# Side-chain swaps in a nanobody against an S24 family peptidase

The target is an S24 family peptidase from Piscirickettsia salmonis.

Target sequence: MRYVWSNAKNVTNKCFATEQKDSSMSPIIPIDSLLIIDPSKEARDGDYILLLVGKNILLRRYLDAGDTKYYELLNPKFDGIKKEMTKKNRILGVTISVELKL

Starting nanobody, numbered sequentially like the target: QVQLQESGGGLVQTGGSLRLSCKASGRLDENSVMAWSRQAPGKQREFVASIFLRFGFTYYSGSVKGRFTVSRDNAKETVYLQMNDLKPEDSAVYYCAALVSGVDRGRFRVRRYWGRGTQVTVSS

A model of the two together, with the target as the first chain:
């Protein structure tokens, strides 16, 4: 059993935790990092977001270029690391805290 | 406090199917994430699948995608793992886990709970 206490501002009962389970954001956000997600927060440029892509829930960095919005992986070993967001890409929440596994 | 009880394990032939259940005793918040992991002898525990209880969205490891399906009942008390097209490589003890979070005394708290596991054995 593991406890995590966060002093992140505006934490509500809507916030939830999940864990990073793939290498797409490695090494910046490693596998098994604990993510605290705020679904009520509006995403801004540079935020880490929990994003629905197809049927998968993935952690990505959000980029706002004004009239076009993108999401990207941070692991440079992947091809196609930056993709344009479509209306099918639902943002489930903004990451407000990350606990790295040491 | 949450306790998790897995059931539905057993012996099955290659190509067969099994359905595992994980019943939670105690209250799971709808913001909980439920997951299945497995551990074969001499290997590290590996992630299999997860489901966000509030949204019903799921995530699968590459090794089981297309063959396994995680779901939950409407009462949010039981999570299932439907395992189809089983292979000898799927033989393991399967563990249910819950990642439960909430606000406690102005702080955000996260707890992880594990079940005792259920054995799945796939014979050739």
């Amino acid at each position: 059993m593991r406890y995590v206490w966060s002093n992140a501002k505006n934490v509500t009962n809507k916030c939830f935790a999940t864990e990073q389970k793939d290498s797409s954001m490695s090494p910046i956000i490693p596998i098994d990092s604990l993510l605290i997600i705020d679904p009520s927060k509006e995403a801004r440029d540079g935020d880490y977001i929990l994003l629905l892509v197809g049927k998968n829930i993935l952690l990505r960095r959000y980029l706002d270029a004004g009239d076009t919005k993108y999401y990207e992986l941070l692991n440079p070993k992947f091809d196609g690391i930056k993709k344009e967001m479509t209306k099918k890409n639902r943002i489930l929440g903004v990451t407000i805290s990350v606990e790295l596994k040491l | 406090q949450v306790q998790l009880q897995e059931s539905g394990g057993g012996l099955v032939q290659t190509g067969g199917s099994l359905r595992l259940s994980c019943k939670a005793s105690g209250r799971l918040d709808e913001n909980s994430v439920m997951a299945w992991s497995r551990q074969a002898p001499g290997k590290q525990r590996e992630f299999v699948a997860s489901i966000f209880l509030r949204f019903g969205f799921t995530y699968y490891s590459g090794s089981v995608k297309g063959r396994f399906t995680v779901s939950r009942d409407n009462a949010k008390e039981t999570v299932y793992l439907q395992m189809n097209d089983l292979k000898p490589e799927d033989s393991a003890v399967y563990y249910c886990a819950a990642l439960v979070s909430g606000v406690d005394r102005g702080r955000f708290r996260v707890r992880r709970y594990w079940g005792r596991g259920t054995q799945v054995t796939v014979s050739s």

None of these binders was made or assayed, so every structure and every effect on binding is a prediction.

## Round 1: L99S and R109E

In the binder's CDR3 loop, L99 rests against target A17, T18 and L34, and R109 against target Y3 and W5. What happens when one becomes small and polar and the other reverses its charge?

The predicted effect is strongly negative, and the starting design remains the current lead. The variant cannot be placed reliably on the target. Lost hydrophobic contact or an acid beside aromatic rings could each be responsible.

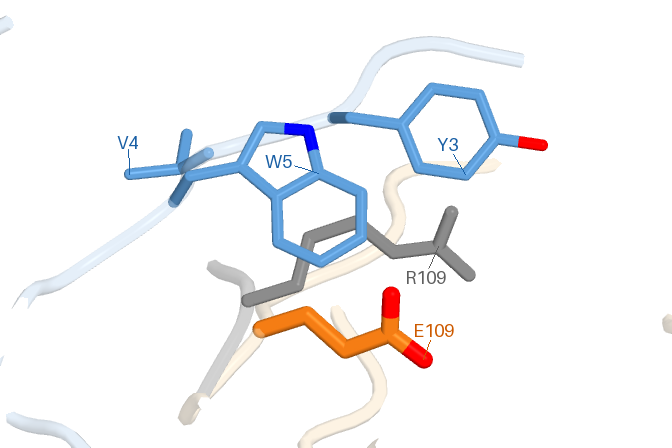
R109E beside target Y3, V4 and W5, with the old side chain gray, the new one orange and target residues blue. These views use one predicted model apiece and draw its polar contacts as dashes; the text counts only contacts that most of the models share.

## Round 2: L99A

Can alanine, nonpolar but short, stand in for binder L99 against target A17, T18 and L34?

This swap alone has a large negative predicted effect. Again no dependable binding position emerges, suggesting that a methyl group cannot fill the space leucine occupies.

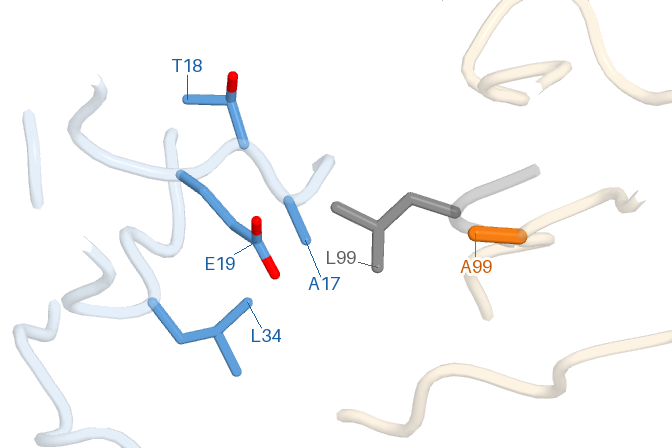
L99A with target A17, T18, E19 and L34.

## Round 3: R107S

Binder R107, also in CDR3, lies against target W5. How does a short serine fare there?

The predicted effect is negative, and the model is unsure where the binder sits. Arginine can lay its long chain and charged tip along a tryptophan ring, which serine probably cannot reach.

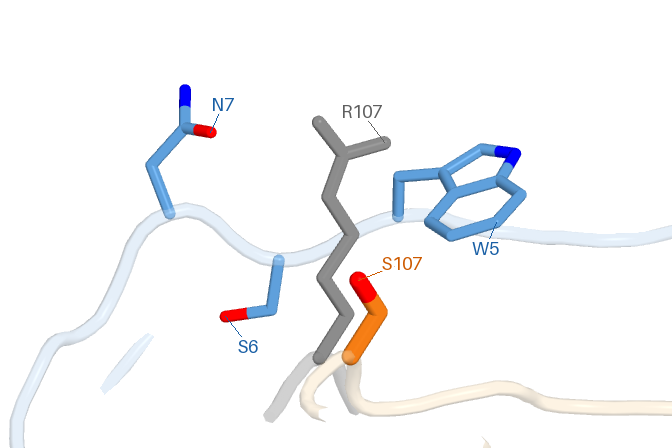
R107S with target W5, S6 and N7.

## Round 4: V110Y

Binder V110 in CDR3 touches target V4, A17 and L34. What does a much larger aromatic side chain do here?

The predicted effect is positive, making this variant the current lead. Y110 keeps V4 and L34, leaves A17 and forms a backbone-to-backbone hydrogen bond with V4. Nearby, binder S101 picks up target A17 and binder V103 shifts from target T12 to N13. The ring may seat the loop better along the target's strand.

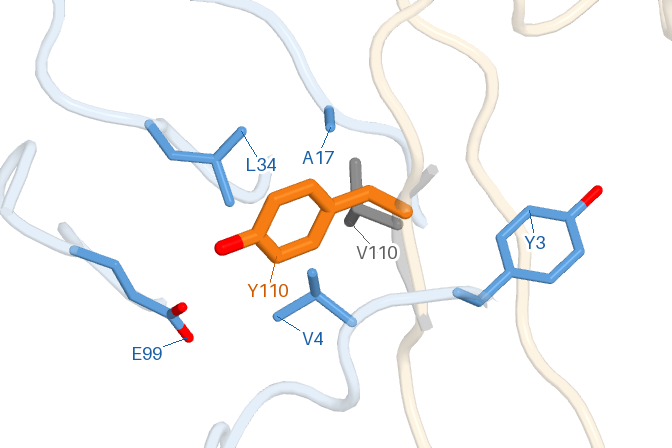
V110Y with target Y3, V4, A17, L34 and E99.

## Round 5: F108G

Binder F108 in CDR3 pairs its backbone with target S6 and also contacts C15, F16, A17 and I36. What follows from removing its side chain?

A strongly negative effect is predicted, with no trustworthy placement of the binder. Glycine probably leaves a hydrophobic hollow empty and loosens the backbone that pairs with S6.

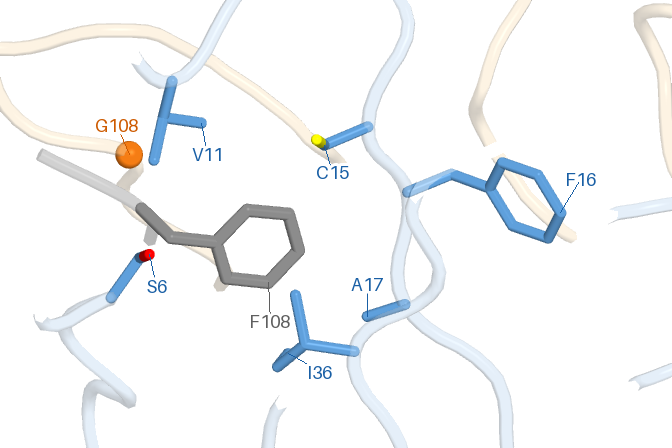
F108G with target S6, V11, C15, F16, A17 and I36.

## Round 6: Y110M

Binder Y110 hydrogen-bonds to the backbone of target V4 and leans on V4 and L34. Can flexible methionine do the same job?

The predicted effect is sharply negative. The complex becomes too uncertain to read contacts from. Since valine and tyrosine both allow a defined complex, methionine's flexibility may be the problem.

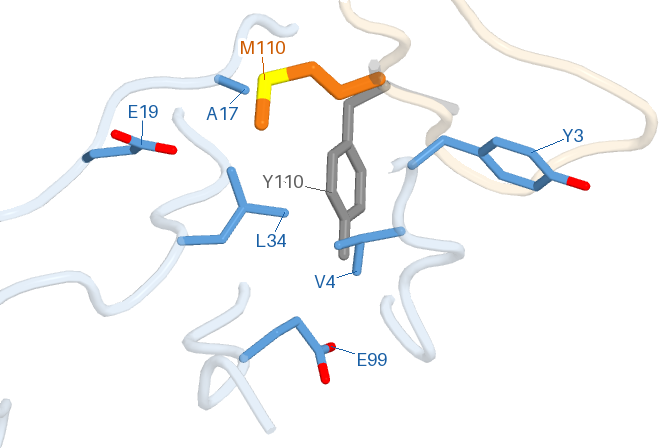
Y110M with target Y3, V4, A17, E19, L34 and E99.

## Round 7: F55L and R107L

Binder F55 in CDR2 touches target F16, while binder R107 lies on target W5. How does leucine do at both positions?

Together the swaps have a negative predicted effect. L107 still meets W5, but L55 leaves F16 and only grazes target R90 and L92. Binder F52 also loses target T18, L50 and I57, although binder Y110 gains a hydrogen bond to target E99. A loosened CDR2 is a plausible cause, but neither swap is isolated.

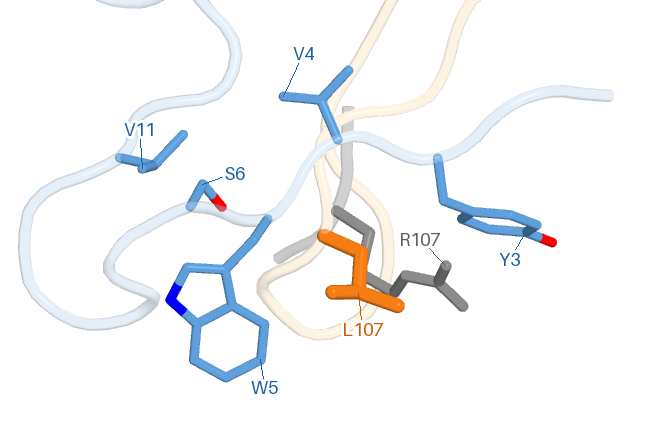
R107L with target Y3, V4, W5, S6 and V11.

## Round 8: F108L and R109W

Binder F108 sits among target S6, C15, F16, A17 and I36, and binder R109 lies against target Y3 and W5. What if the first shrinks and the second turns aromatic?

The predicted effect is positive, and the current lead takes both swaps. L108 keeps the S6 backbone bond and its neighbors except A17, while W109 stays on Y3 and W5. Binder V103 gains target T12 and C15, and binder F52 loses target T18 and L50. Leucine seems large enough for the hollow, and tryptophan may suit the aromatic surface, but the credit cannot be divided.

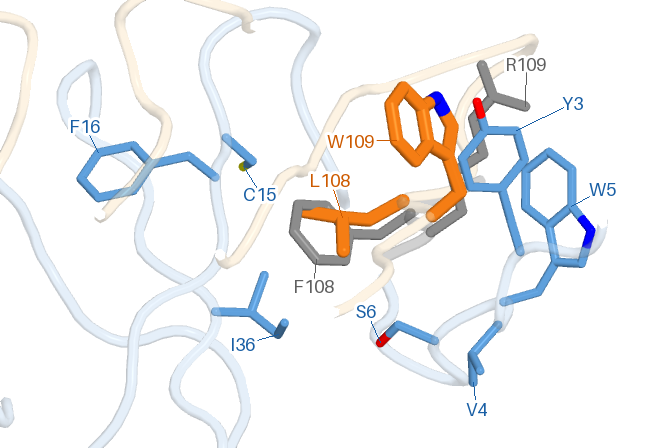
F108L and R109W with target Y3, V4, W5, S6, C15, F16 and I36.

## Round 9: R107H

Histidine offers a ring in place of binder R107's long, charged chain. How does that suit target W5?

The predicted effect is strongly negative. H107 still touches W5, so the contacts alone do not explain the drop. Arginine's reach or positive charge may matter.

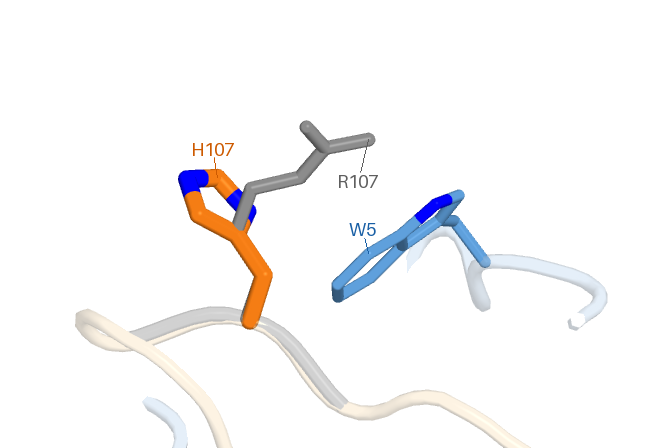
R107H with target W5.

## Round 10: Y110I

Binder Y110 covers target V4 and L34 and pairs with the V4 backbone. What does branched isoleucine make of this spot?

The effect is predicted to be negative. I110 preserves the backbone bond and the L34 contact but trades packing against V4 for target S6. With valine and methionine also behind tyrosine, the site appears to prefer a broad ring to aliphatic chains.

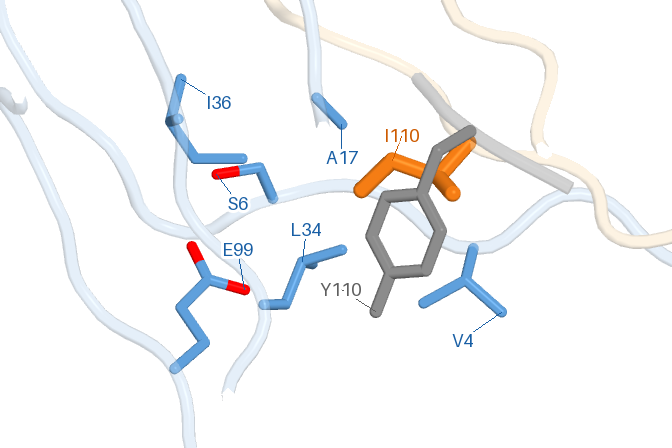
Y110I with target V4, S6, A17, L34, I36 and E99.

## Round 11: R111N

Binder R111 in CDR3 lies along target M1 and Y3 and hydrogen-bonds to the backbone of target R2. Can a shorter, neutral asparagine take over?

The swap brings a large negative predicted effect and leaves the binder's position unresolved. Asparagine can form hydrogen bonds but probably lacks the length to lie along Y3.

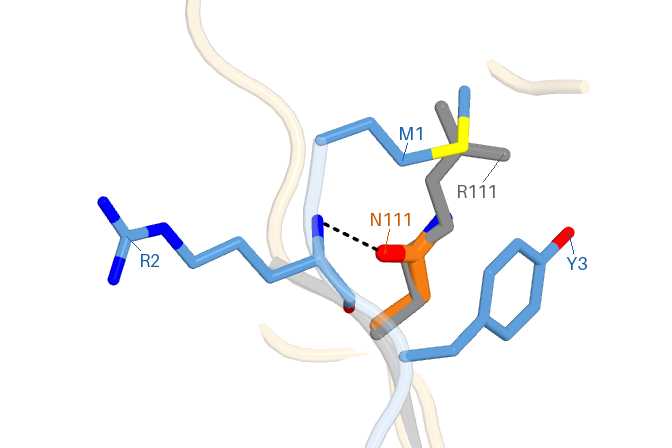
R111N with target M1, R2 and Y3.

## Round 12: R107V

What happens if compact, hydrophobic valine replaces binder R107 on target W5?

The predicted effect is heavily negative. V107 retains W5, while binder L108 gains target V11 and binder V103 loses target C15. These small shifts hardly explain the result. As with histidine, simply touching W5 seems insufficient.

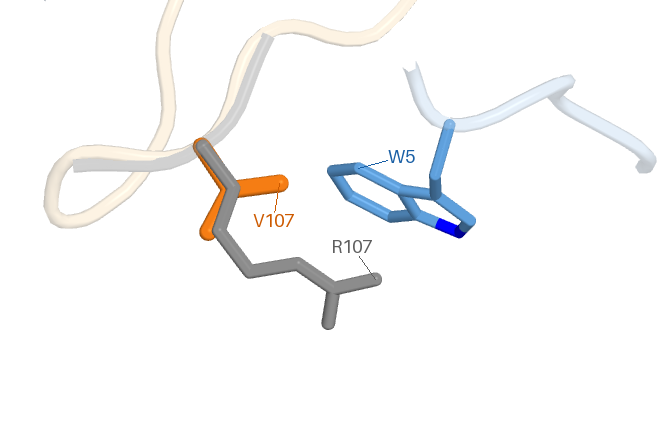
R107V with target W5.

## Round 13: Y59G and V103S

Binder Y59 in CDR2 contacts target K21, D22 and L58 and hydrogen-bonds to D22. Binder V103 in CDR3 touches target V11, T12, N13 and C15. How do glycine and serine compare?

For the pair, the predicted effect is strongly negative. G59 merely brushes target N56, and S103 exchanges its packing for hydrogen bonds to the T12 and N13 backbone. The new bonds apparently cannot offset the lost nonpolar surface, though either swap could dominate.

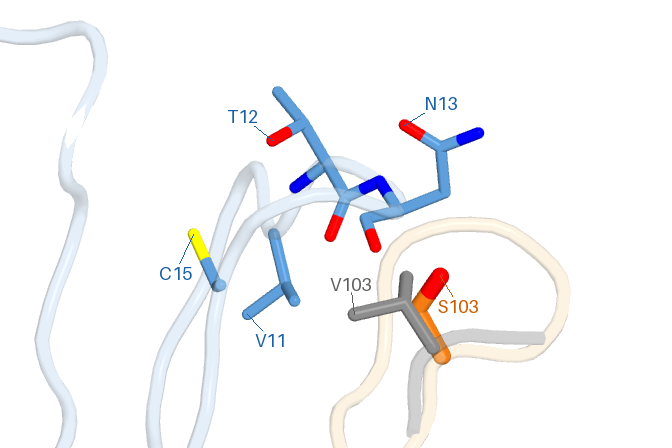
V103S with target V11, T12, N13 and C15.

## Round 14: D29F and F52I

Binder D29 in CDR1 has no lasting target contact, and binder F52 in CDR2 touches target F16 and I57. What comes of adding a ring at the first and removing one at the second?

The predicted effect is positive, so both swaps enter the current lead. F29 likewise makes no steady contact, and I52 keeps only F16. Binder T58 now hydrogen-bonds to the backbone of target K55 and I57, and the backbone of binder Y60 bonds to target N56. A smaller residue at 52 may let CDR2 settle against this strand, although F29 could contribute indirectly.

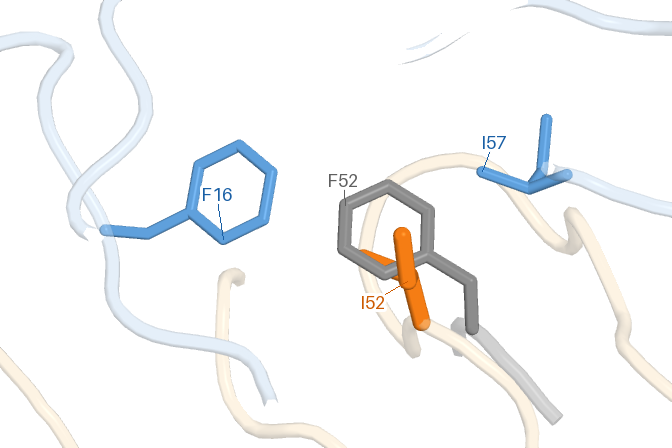
F52I with target F16 and I57.

## Round 15: L99V

Binder L99 now contacts target A17, T18 and E19. How does valine, one carbon smaller, compare?

Here the predicted effect is negative. V99 touches only E19. Together with the alanine result, this suggests that the position needs leucine's reach.

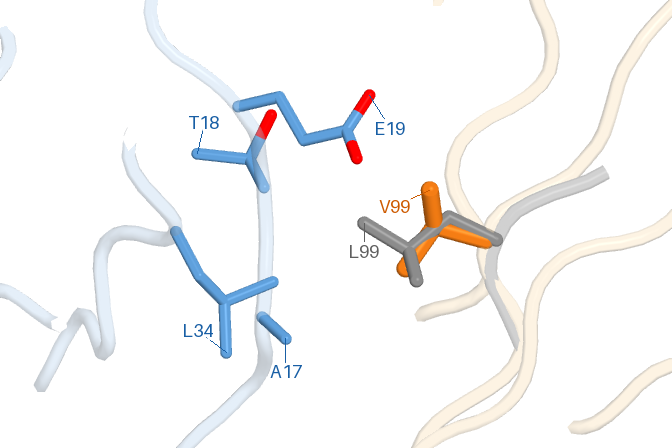
L99V with target A17, T18, E19 and L34.

## Round 16: Y59W and R107P

Binder Y59 touches target K21, N56 and L58 and hydrogen-bonds to target D22, while binder R107 lies on target W5. What do tryptophan and proline do in their places?

A large negative effect is predicted, and no credible complex forms in the model. Proline removes the arginine and constrains the backbone, which might suffice, so tryptophan at 59 cannot be judged separately.

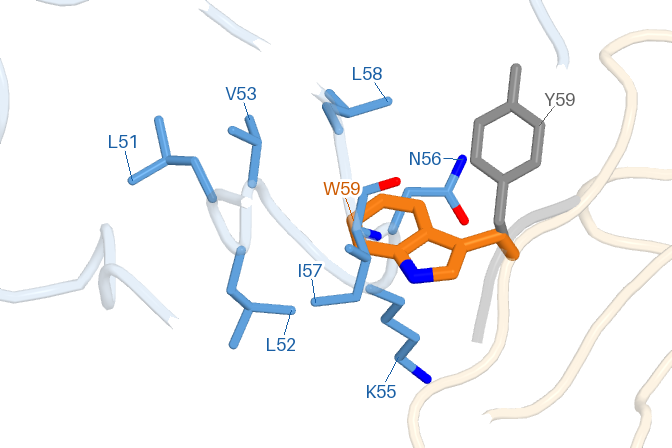
Y59W, with the variant laid onto the earlier design's pose, beside target L51, L52, V53, K55, N56, I57 and L58.

## Round 17: Y59L

Leucine has no hydroxyl for binder Y59's hydrogen bond to target D22. How does it fare among target K21, N56 and L58?

The predicted effect is positive, and L59 joins the current lead. It gives up D22 but keeps the other neighbors. A compact hydrophobic fit against L58 and the carbon chain of K21 seems worth more than that hydrogen bond.

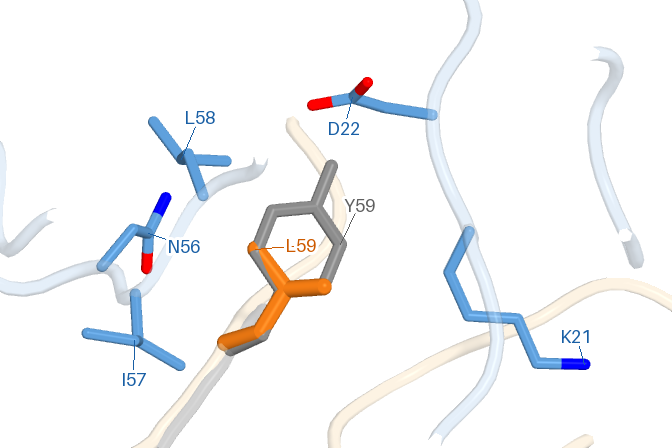
Y59L with target K21, D22, N56, I57 and L58.

## Round 18: V33T and Y113L

Binder V33 in CDR1 rests on target T18, and binder Y113 in CDR3 only skims target Y3. What happens when the first gains a hydroxyl and the second loses its ring?

The predicted effect is strongly negative. T33 makes only faint contact with target A17 and T18, and L113 has no steady partner. Binder T58 also loses its hydrogen bonds to target K55 and I57. Either swap may have shifted the binder enough to disturb CDR2.

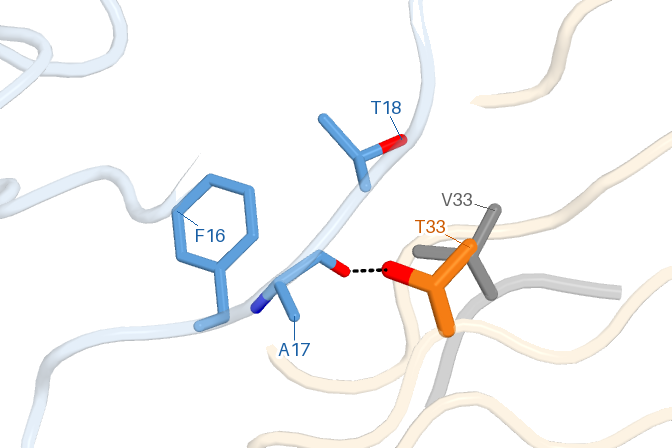
V33T with target F16, A17 and T18.

## The best design

The design from round 17 is the best overall, carrying D29F, F52I, Y59L, F108L, R109W and V110Y. It is predicted to bind far better than the start, and its interface is modelled with confidence.

Final sequence: QVQLQESGGGLVQTGGSLRLSCKASGRLFENSVMAWSRQAPGKQREFVASIILRFGFTLYSGSVKGRFTVSRDNAKETVYLQMNDLKPEDSAVYYCAALVSGVDRGRLWYRRYWGRGTQVTVSS

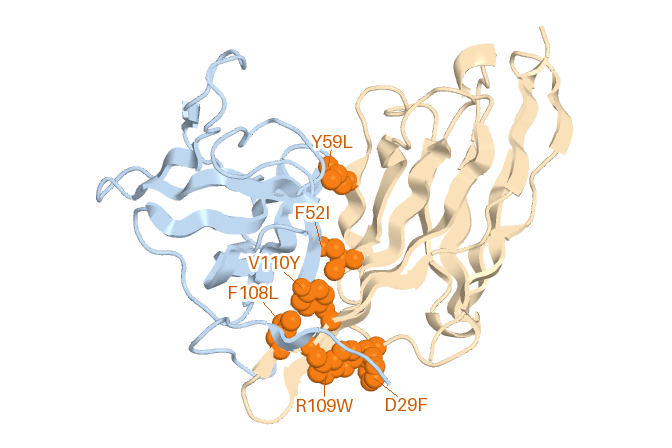
The whole final complex, with the target pale blue, the binder pale orange and side chains that differ from the start as orange spheres.

## What this target wants

The predictions favor a CDR3 that pairs its backbone with target V4 and S6. Binder position 108 suits a substantial hydrophobic side chain against target C15, F16 and I36, and position 110 suits tyrosine against V4 and L34. Target Y3 and W5 favor long or broad partners: arginine at binder 107 and 111, and tryptophan at 109, which succeeded alongside L108. Binder 99 does best with leucine reaching target A17 and T18, and binder R112 keeps a salt bridge to target E19.

In CDR2, the favored design places I52 and F55 against target F16, L59 against target K21 and L58, and hydrogen bonds along target K55 to I57.

The predictions argue against shortening binder 99, 107 or 111, emptying 108, or using aliphatic side chains at 110. Polar replacements for binder V33 and V103 also look risky, though each came with another swap.